Sequence changes in a minibinder against the glycine cleavage system H protein

The binder covers a strongly acidic face of the target, the bacterial glycine cleavage system H protein, whose lipoyl group is carried on a lysine. Two strands and the loops beside them form the middle of this face, and a helical segment rich in glutamate forms one edge. What is described here as binding is a model's prediction, as are all the structures; none of it has been measured.

The target sequence is: MAEYLYNKTHEYLARKDGEYTVGISEFAVQELGDITFVELPAAGSEFRRGEPFATVESVKAVSEVYAPVDMAIVSVNEELAEHPELLNEDPLGNGYFAVVRVMDQSQISDLISDEDYKAMDKSGN

The starting binder, a helical minibinder of 85 residues, is: SEEEENKRFEEFGKEVYELAKKMSNEELKEAIEVFLKYIKEKRGKYGTFREAFKNLSGEELIEAVKLRMARIADVMLKKVLKERQ

In silico complex, binder last:
């Protein structure tokens, strides 16, 4: 079963079957609405924690997606690029953004557990 | 402003959605194919609309607006088809 860890800007790092993937939470997708376009990085690119690595456009908004950890892009989800609605349908599964290599494993302990993330007050008044 | 333009795009999306609900499944599929063909032809030409709005003017900005509208329309028509399944 995949374990999901989150940062405060609603990106996740997940581990399943020895791989790390990154994406955005169900809450983030709900806030964005209907997704129309996703701009993904090039494979082989590297990003520092807090740097934008992707951009999401929806019907009502455009939002940058920030690296949750120092990471190198191994591959990107080409299905998401071609079918951005996958992000609405399955953001934690088929709507993932990229497979990554974590460059600084110590940063993982700074991420928010799935349990704590679900308990957070995320309401934007 | 970007916020004002996003509200206009959101209103456009709602109008397309309401129109799509009046279309047959066959009409929806035909329209989606037209929008996808256009989107594919423009793939990679512009980045996000935020970048286009910031950096472009004149005819190039108009083309970026058309591309975003096409993407919105594609999504809304697909949404209606999915709701009918």
């Amino acid at each position: 079963m995949a374990e999901y860890l989150y940062n405060k800007t609603h990106e996740y790092l997940a581990r399943k079957d020895g791989e790390y993937t990154v994406g955005i939470s169900e809450f983030a997708v709900q806030e964005l609405g209907d997704i129309t376009f996703v701009e993904l990085p090039a494979a082989g690119s590297e990003f520092r924690r807090g740097e934008p690595f992707a951009t999401v456009e929806s019907v009502k908004a455009v939002s940058e997606v920030y690296a949750p950890v120092d990471m190198a892009i191994v591959s990107v989800n080409e299905e998401l690029a071609e079918h951005p609605e996958l992000l609405n349908e399955d953001p934690l599964g088929n709507g993932y953004f990229a497979v990554v290599r974590v460059m600084d494993q110590s940063q993982i302990s700074d991420l928010i557990s799935d349990e704590d993330y679900k308990a957070m007050d995320k309401s934007g008044n | 402003s970007e916020e004002e333009e996003n509200k206009r795009f959101e209103e456009f999306g709602k109008e397309v959605y309401e129109l799509a609900k009046k279309m047959s499944n066959e009409e929806l599929k035909e329209a989606i194919e037209v929008f996808l063909k256009y989107i594919k032809e423009k793939r990679g030409k512009y980045g996000t609309f935020r970048e286009a709005f910031k950096n472009l003017s004149g005819e190039e900005l108009i083309e970026a607006v058309k591309l975003r509208m096409a993407r919105i329309a594609d999504v809304m028509l697909k949404k209606v088809l999915k709701e009918r399944q």

On the target, D34, T36, F37 and E39 line one side of the site, T55 to V62 run through its centre, and E82, P84, E85 and E89 form the helical edge. The binder's helix 4 crosses most of this surface. Its R68 forms a salt bridge with target E57, K79 with D34, K78 with E85 and K82 with E89. Binder R71 rests on F37, I72 on V59, and V75 on D34 and T36. Helix 1 reaches V59 and K60 through N6 and E10. The starting binder is the first reference.

(1) The first design combines K22Q + R71Y. It comes out behind in the prediction, and the reference stands. Residue 22, in helix 1, has no steady target contact before or after. In helix 4, R71 lies against target F37, and Y71 covers both T36 and F37. Elsewhere, binder K78 loses its salt bridge with target E85. That lost charge pairing is a plausible cost, but the two mutations are not separated.

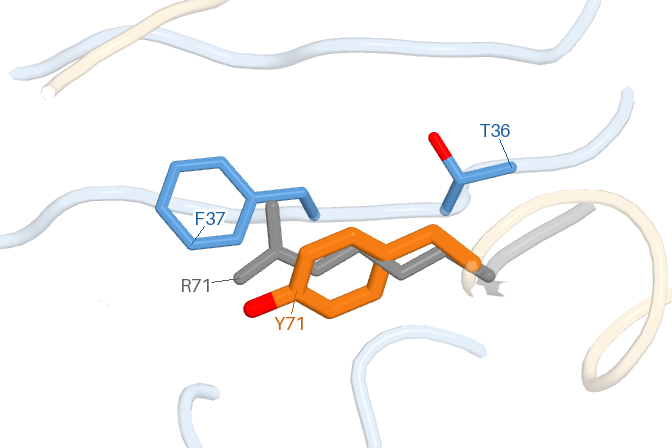
Close-up of R71Y with target residues T36 and F37; the old side chain is gray, the new one orange and the target blue. The close-ups each come from a single predicted structure, whose polar contacts are dashed; the text counts only contacts that most of the models share.

(2) The second design carries F9L in helix 1. Computed binding goes down, so F9 is retained. The phenylalanine only grazes target V59, and the leucine has no steady contact there. Binder N6 also loses its contact with target K60. The smaller, non-aromatic side chain probably reaches the target less well.

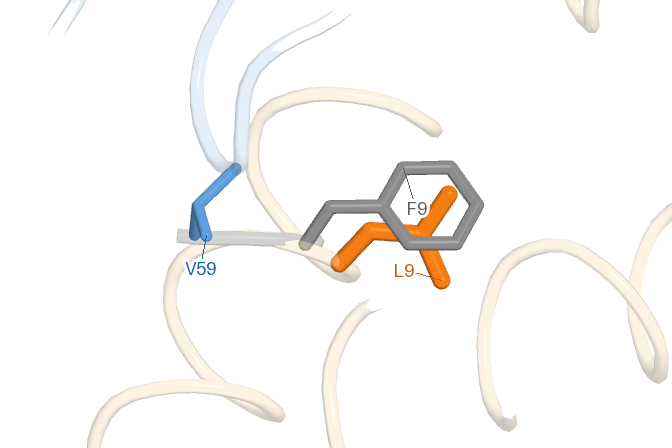
Close-up of F9L with target residue V59.

(3) This design pairs E10I in helix 1 with A73V in helix 4. It comes out ahead in the prediction, and both mutations pass into the reference. E10 touches target V59 and K60, whereas I10 keeps only K60; residue 73 has no steady target contact either way. Around them, the backbone of binder R50 gains a hydrogen bond to target E57, K78 lies more closely against E85, and N6 loses K60. The contacts do not show which mutation matters.

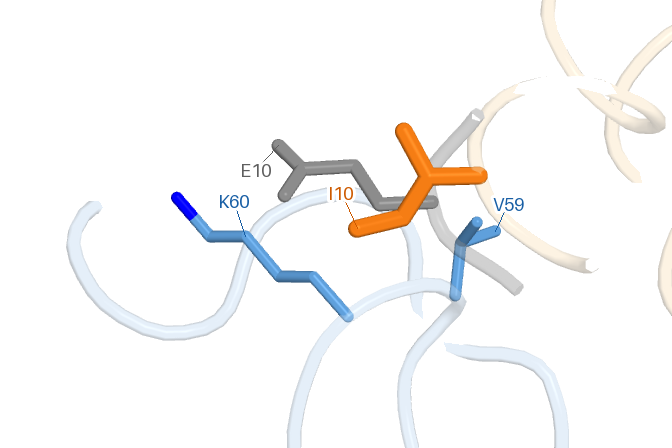
Close-up of E10I with target residues V59 and K60.

(4) Starting from that reference, I10K + K78R + K82E are introduced together. Computed binding goes down, and none is kept. K10 still touches target K60, now with like charges near each other. K78 gives up its contact and salt bridge with target E85 when it becomes arginine, and E82 of the binder sits near target E89, again with like charges. T48 and M76 gain contacts with target E39 and V59, but R50 loses its backbone bond to E57. Charge repulsion is a likely contributor, though the share of each mutation is unknown.

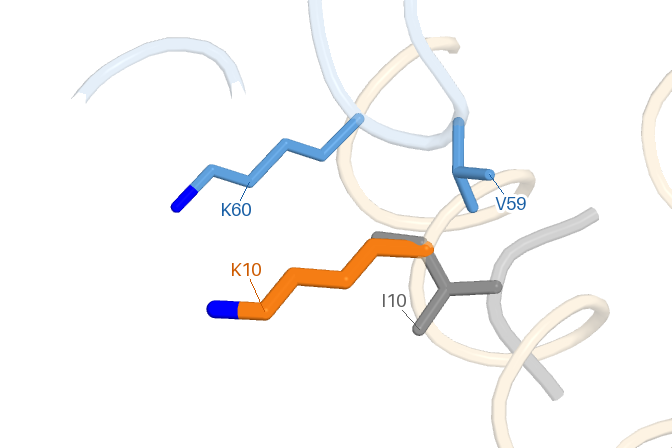
Close-up of I10K with target residues V59 and K60.

(5) R43E reverses a charge in a binder loop. The design comes out behind in the prediction, and R43 stays in the reference. The arginine forms salt bridges with target E78 and E82; the glutamate has no steady target contact. The backbone hydrogen bond from binder R50 to target E57 also disappears. A negative side chain facing two glutamates would be expected to be repelled.

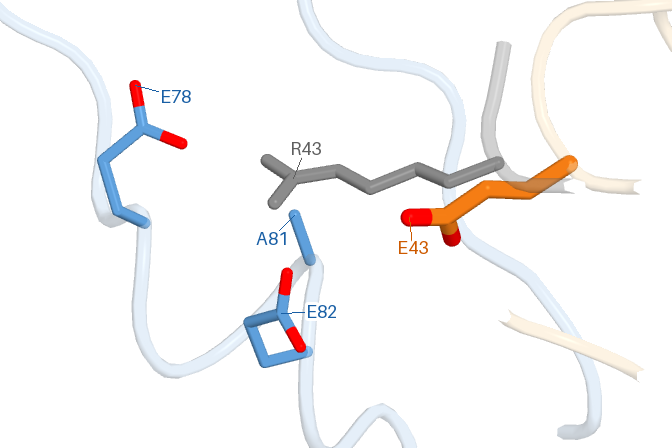
Close-up of R43E with target residues E78, A81 and E82.

(6) Y46L + R71K alter a loop residue and a helix 4 residue. Computed binding falls sharply, and the reference is unchanged. In the reference, Y46 lies at the margin of target F37, while R71 rests on T36 and F37. The model gives no trustworthy placement for the changed binder, so its new contacts cannot be read. Neither the cause nor the responsible mutation can be identified.

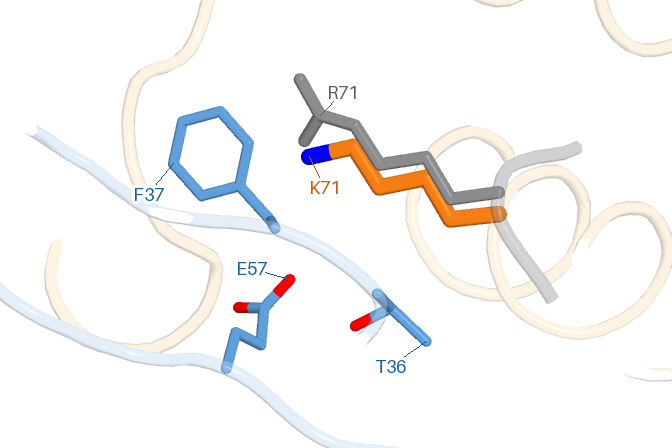
Close-up of R71K with target residues T36, F37 and E57.

(7) D74W replaces a charged helix 4 residue with a large aromatic one. The design comes out behind in the prediction, so D74 remains. The aspartate sits near target E85, a pair of like charges; the tryptophan instead lies against P84. T48 and M76 gain contacts with target E39 and V59. In exchange, V75 loses D34, K78 loses its close contact with E85, and the R50 backbone bond to E57 is gone. The new aromatic contact may not repay these losses in this setting.

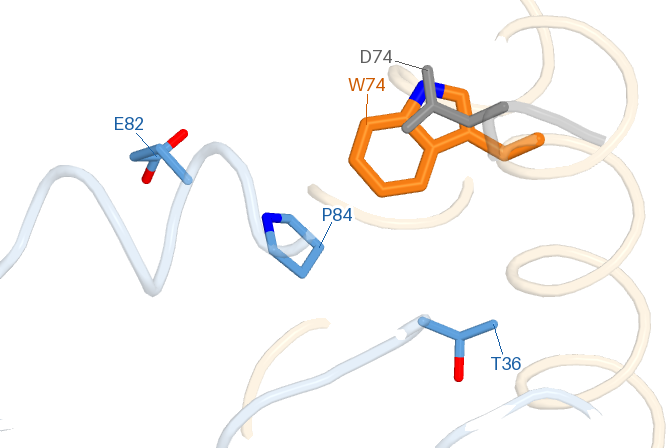
Close-up of D74W with target residues T36, E82 and P84.

(8) V75I lengthens a nonpolar side chain in helix 4. Computed binding goes up, and I75 enters the reference. V75 touches target D34 and T36; I75 keeps T36 and adds I35 and E85. Binder M76 now covers D34. The larger nonpolar side chain probably fills this part of the interface better, and as a single mutation it can be credited with the gain.

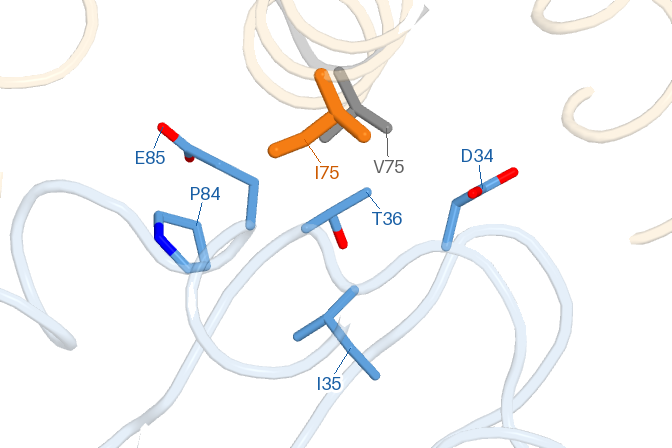
Close-up of V75I with target residues D34, I35, T36, P84 and E85.

(9) T48I + R68G + K82H change one loop and two helix 4 positions. The design comes out far behind in the prediction, and all three are dropped. In the reference, T48 touches target F37 and T55, K82 lies along E89, and R68 forms a salt bridge with E57 while its side chain hydrogen-bonds to the backbone of S58 and V59. The changed binder has no reliable predicted placement. Glycine cannot supply the arginine's charge, which may contribute, but the three effects are not separated.

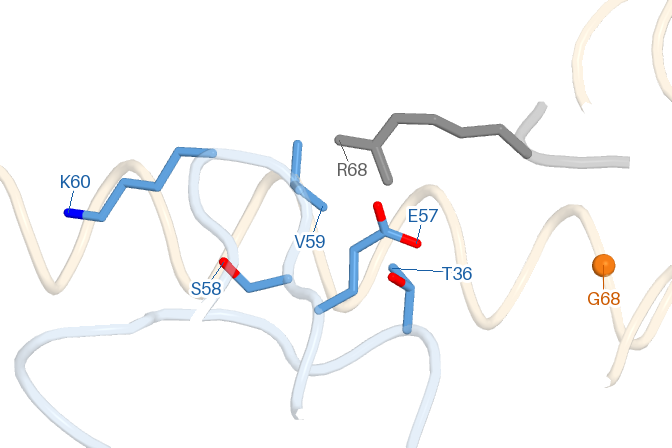
Close-up of R68G, with the variant laid onto the earlier design's pose, and target residues T36, E57, S58, V59 and K60.

(10) K79R exchanges one positive helix 4 residue for another. Computed binding drops markedly, so K79 stays. Both side chains form a salt bridge with target D34, but the lysine also lies closely against it and the arginine does not. R71 gains T36, while M76 loses D34. The bulkier arginine may fit less well here, although the contacts hardly account for so large a drop.

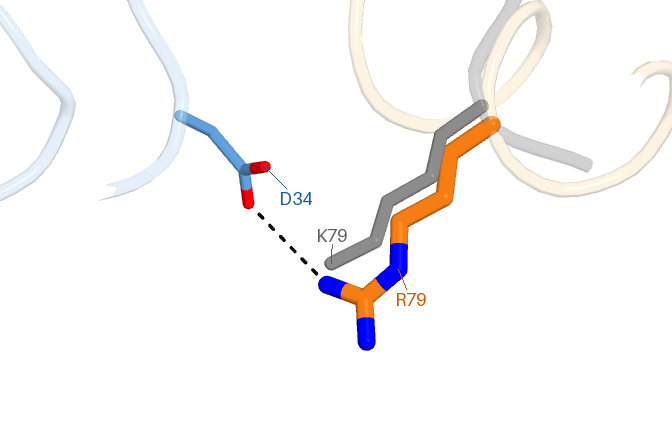
Close-up of K79R with target residue D34.

(11) I10E + F53M + V65A touch three helices. The design comes out ahead in the prediction, and all three mutations are carried forward, returning position 10 to glutamate. Both I10 and E10 touch target V59 and K60, and neither residue 53 nor residue 65 has a steady target contact. Elsewhere, N6 regains K60, T48 reaches V62, and K82 forms a salt bridge with E89. R50 loses its backbone bond to E57, R68 its bond to the backbone of V59, and I75 its contact with I35. The gain cannot be assigned to any one mutation.

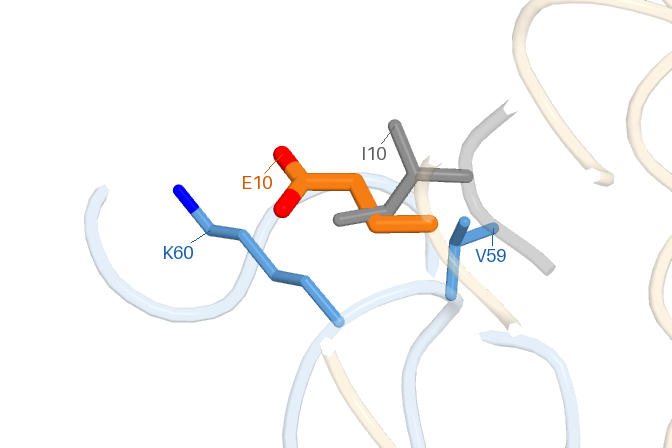
Close-up of I10E with target residues V59 and K60.

(12) I75D puts a negative charge in the middle of helix 4. Computed binding falls steeply, and I75 is kept. The isoleucine touches target T36 and E85; the aspartate keeps T36 but comes near D34. M76 shifts from D34 to V59, and K82 loses its close contact with E89. Like charges beside D34, together with the lost nonpolar bulk, offer a reasonable explanation.

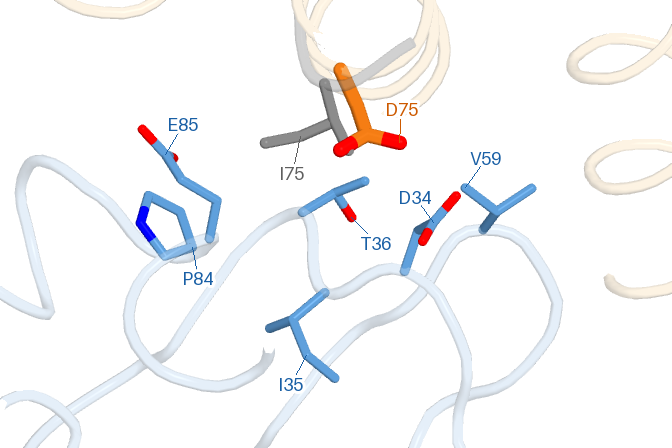
Close-up of I75D with target residues D34, I35, T36, V59, P84 and E85.

(13) G13A adds a methyl group in helix 1. Computed binding is essentially unchanged, and G13 stays in the reference. The glycine only skims target V59, while the alanine makes a fuller contact. So small a nonpolar addition seems to be tolerated without clear benefit.

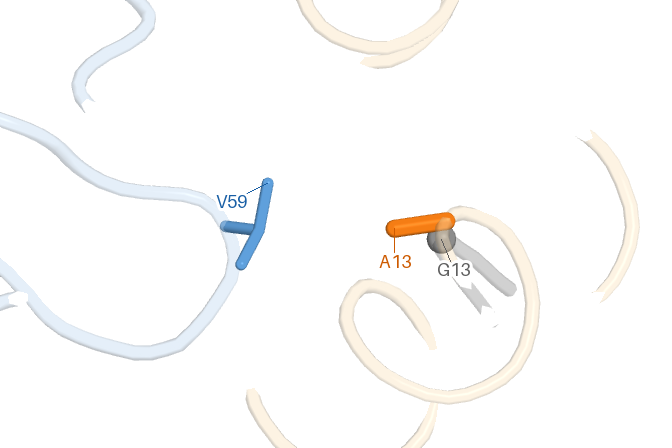
Close-up of G13A with target residue V59.

(14) D74W is placed in the current reference, which has E10, M53, A65 and I75. The design comes out ahead in the prediction, and W74 is carried forward. As in design 7, tryptophan replaces an aspartate near target E85 and lies against P84. Here the only other listed loss is the contact between I75 and E85. The aromatic contact with proline may pay off because less is disturbed around it, though which background change permits this is unknown.

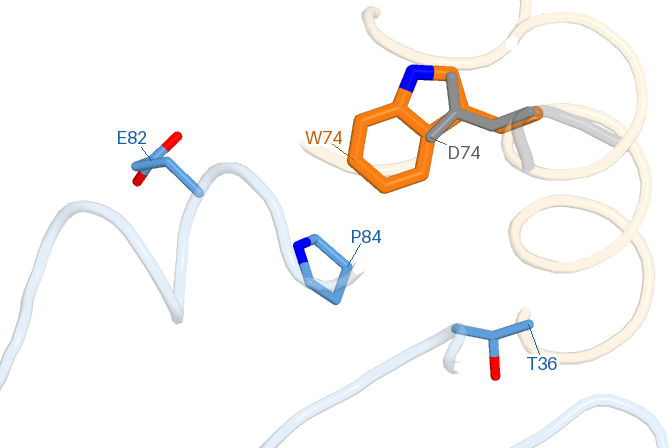
Close-up of D74W with target residues T36, E82 and P84.

(15) R68I removes a positive charge from helix 4. Computed binding drops heavily, so R68 remains. The arginine forms a salt bridge with target E57 and a side-chain hydrogen bond to the backbone of S58; the isoleucine only brushes E57. R71 picks up a salt bridge with E57 and M76 gains V59, but F49 loses its backbone bond to E57. A nonpolar side chain cannot replace the arginine's charge and hydrogen bonding, and the new pairing from R71 apparently does not compensate.

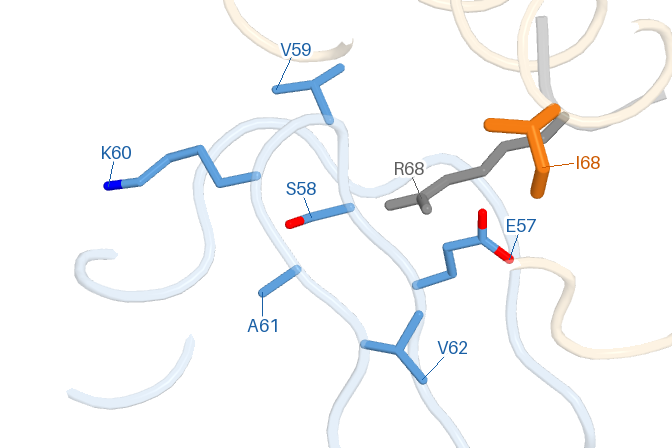
Close-up of R68I with target residues E57, S58, V59, K60, A61 and V62.

(16) M76H introduces a polar ring in helix 4. The design comes out behind in the prediction, and M76 is retained. The methionine lies against target D34; the histidine hydrogen-bonds to D34 and also touches V59. The contacts therefore do not explain the decline, although a loss of flexible nonpolar bulk may play a part.

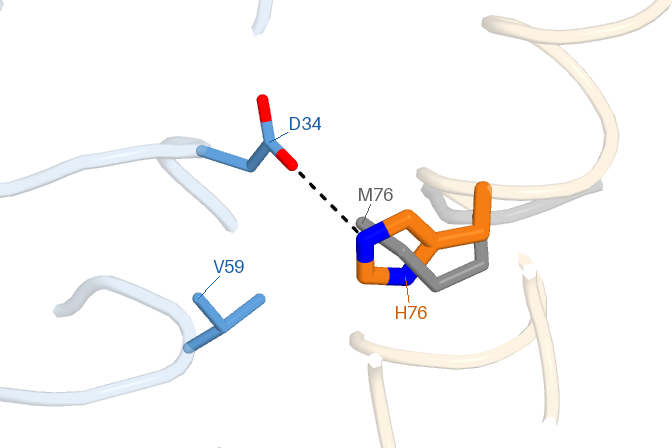
Close-up of M76H with target residues D34 and V59.

The best design is thus the one reached with D74W. It differs from the starting binder by F53M, V65A, A73V, D74W and V75I, and its predicted binding is far better.

The final binder sequence is: SEEEENKRFEEFGKEVYELAKKMSNEELKEAIEVFLKYIKEKRGKYGTFREAMKNLSGEELIEAAKLRMARIVWIMLKKVLKERQ

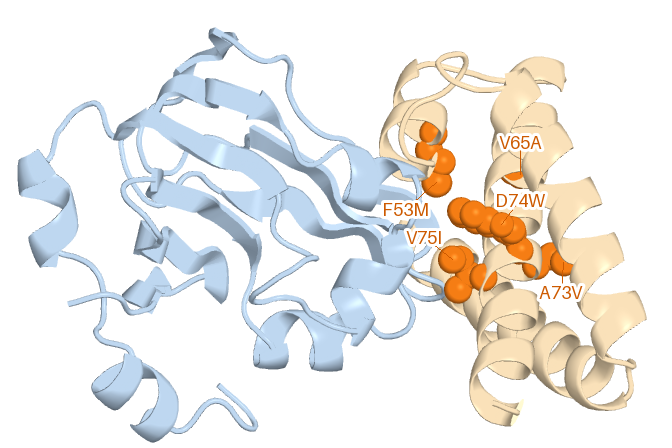
The whole final complex, with the target pale blue, the binder pale orange and the side chains that differ from the start shown as orange spheres.

The predictions favor a binder that answers this target's acidic surface with well-placed positive charges. Arginine at binder position 68 is the clearest case, pairing with target E57 and bonding to the backbone of S58. Arginine at 43 suits the glutamates near E82, and lysine at 79 suits D34 better than arginine does. Lysines at 78 and 82 pair with E85 and E89, but their replacements were tested only alongside other mutations. Arginine at 71 is likewise favored only tentatively.

Between these charges, nonpolar bulk is favored: isoleucine at 75 against T36, methionine at 76 against D34, and phenylalanine at 9 near V59. Tryptophan at 74 can use P84, but its benefit depends on the rest of the binder. Position 10 remains unsettled, since both isoleucine and glutamate appear in improved combinations. What to avoid is negative charge facing the target's acidic residues, as at 43 and 75, and the loss of the arginine at 68.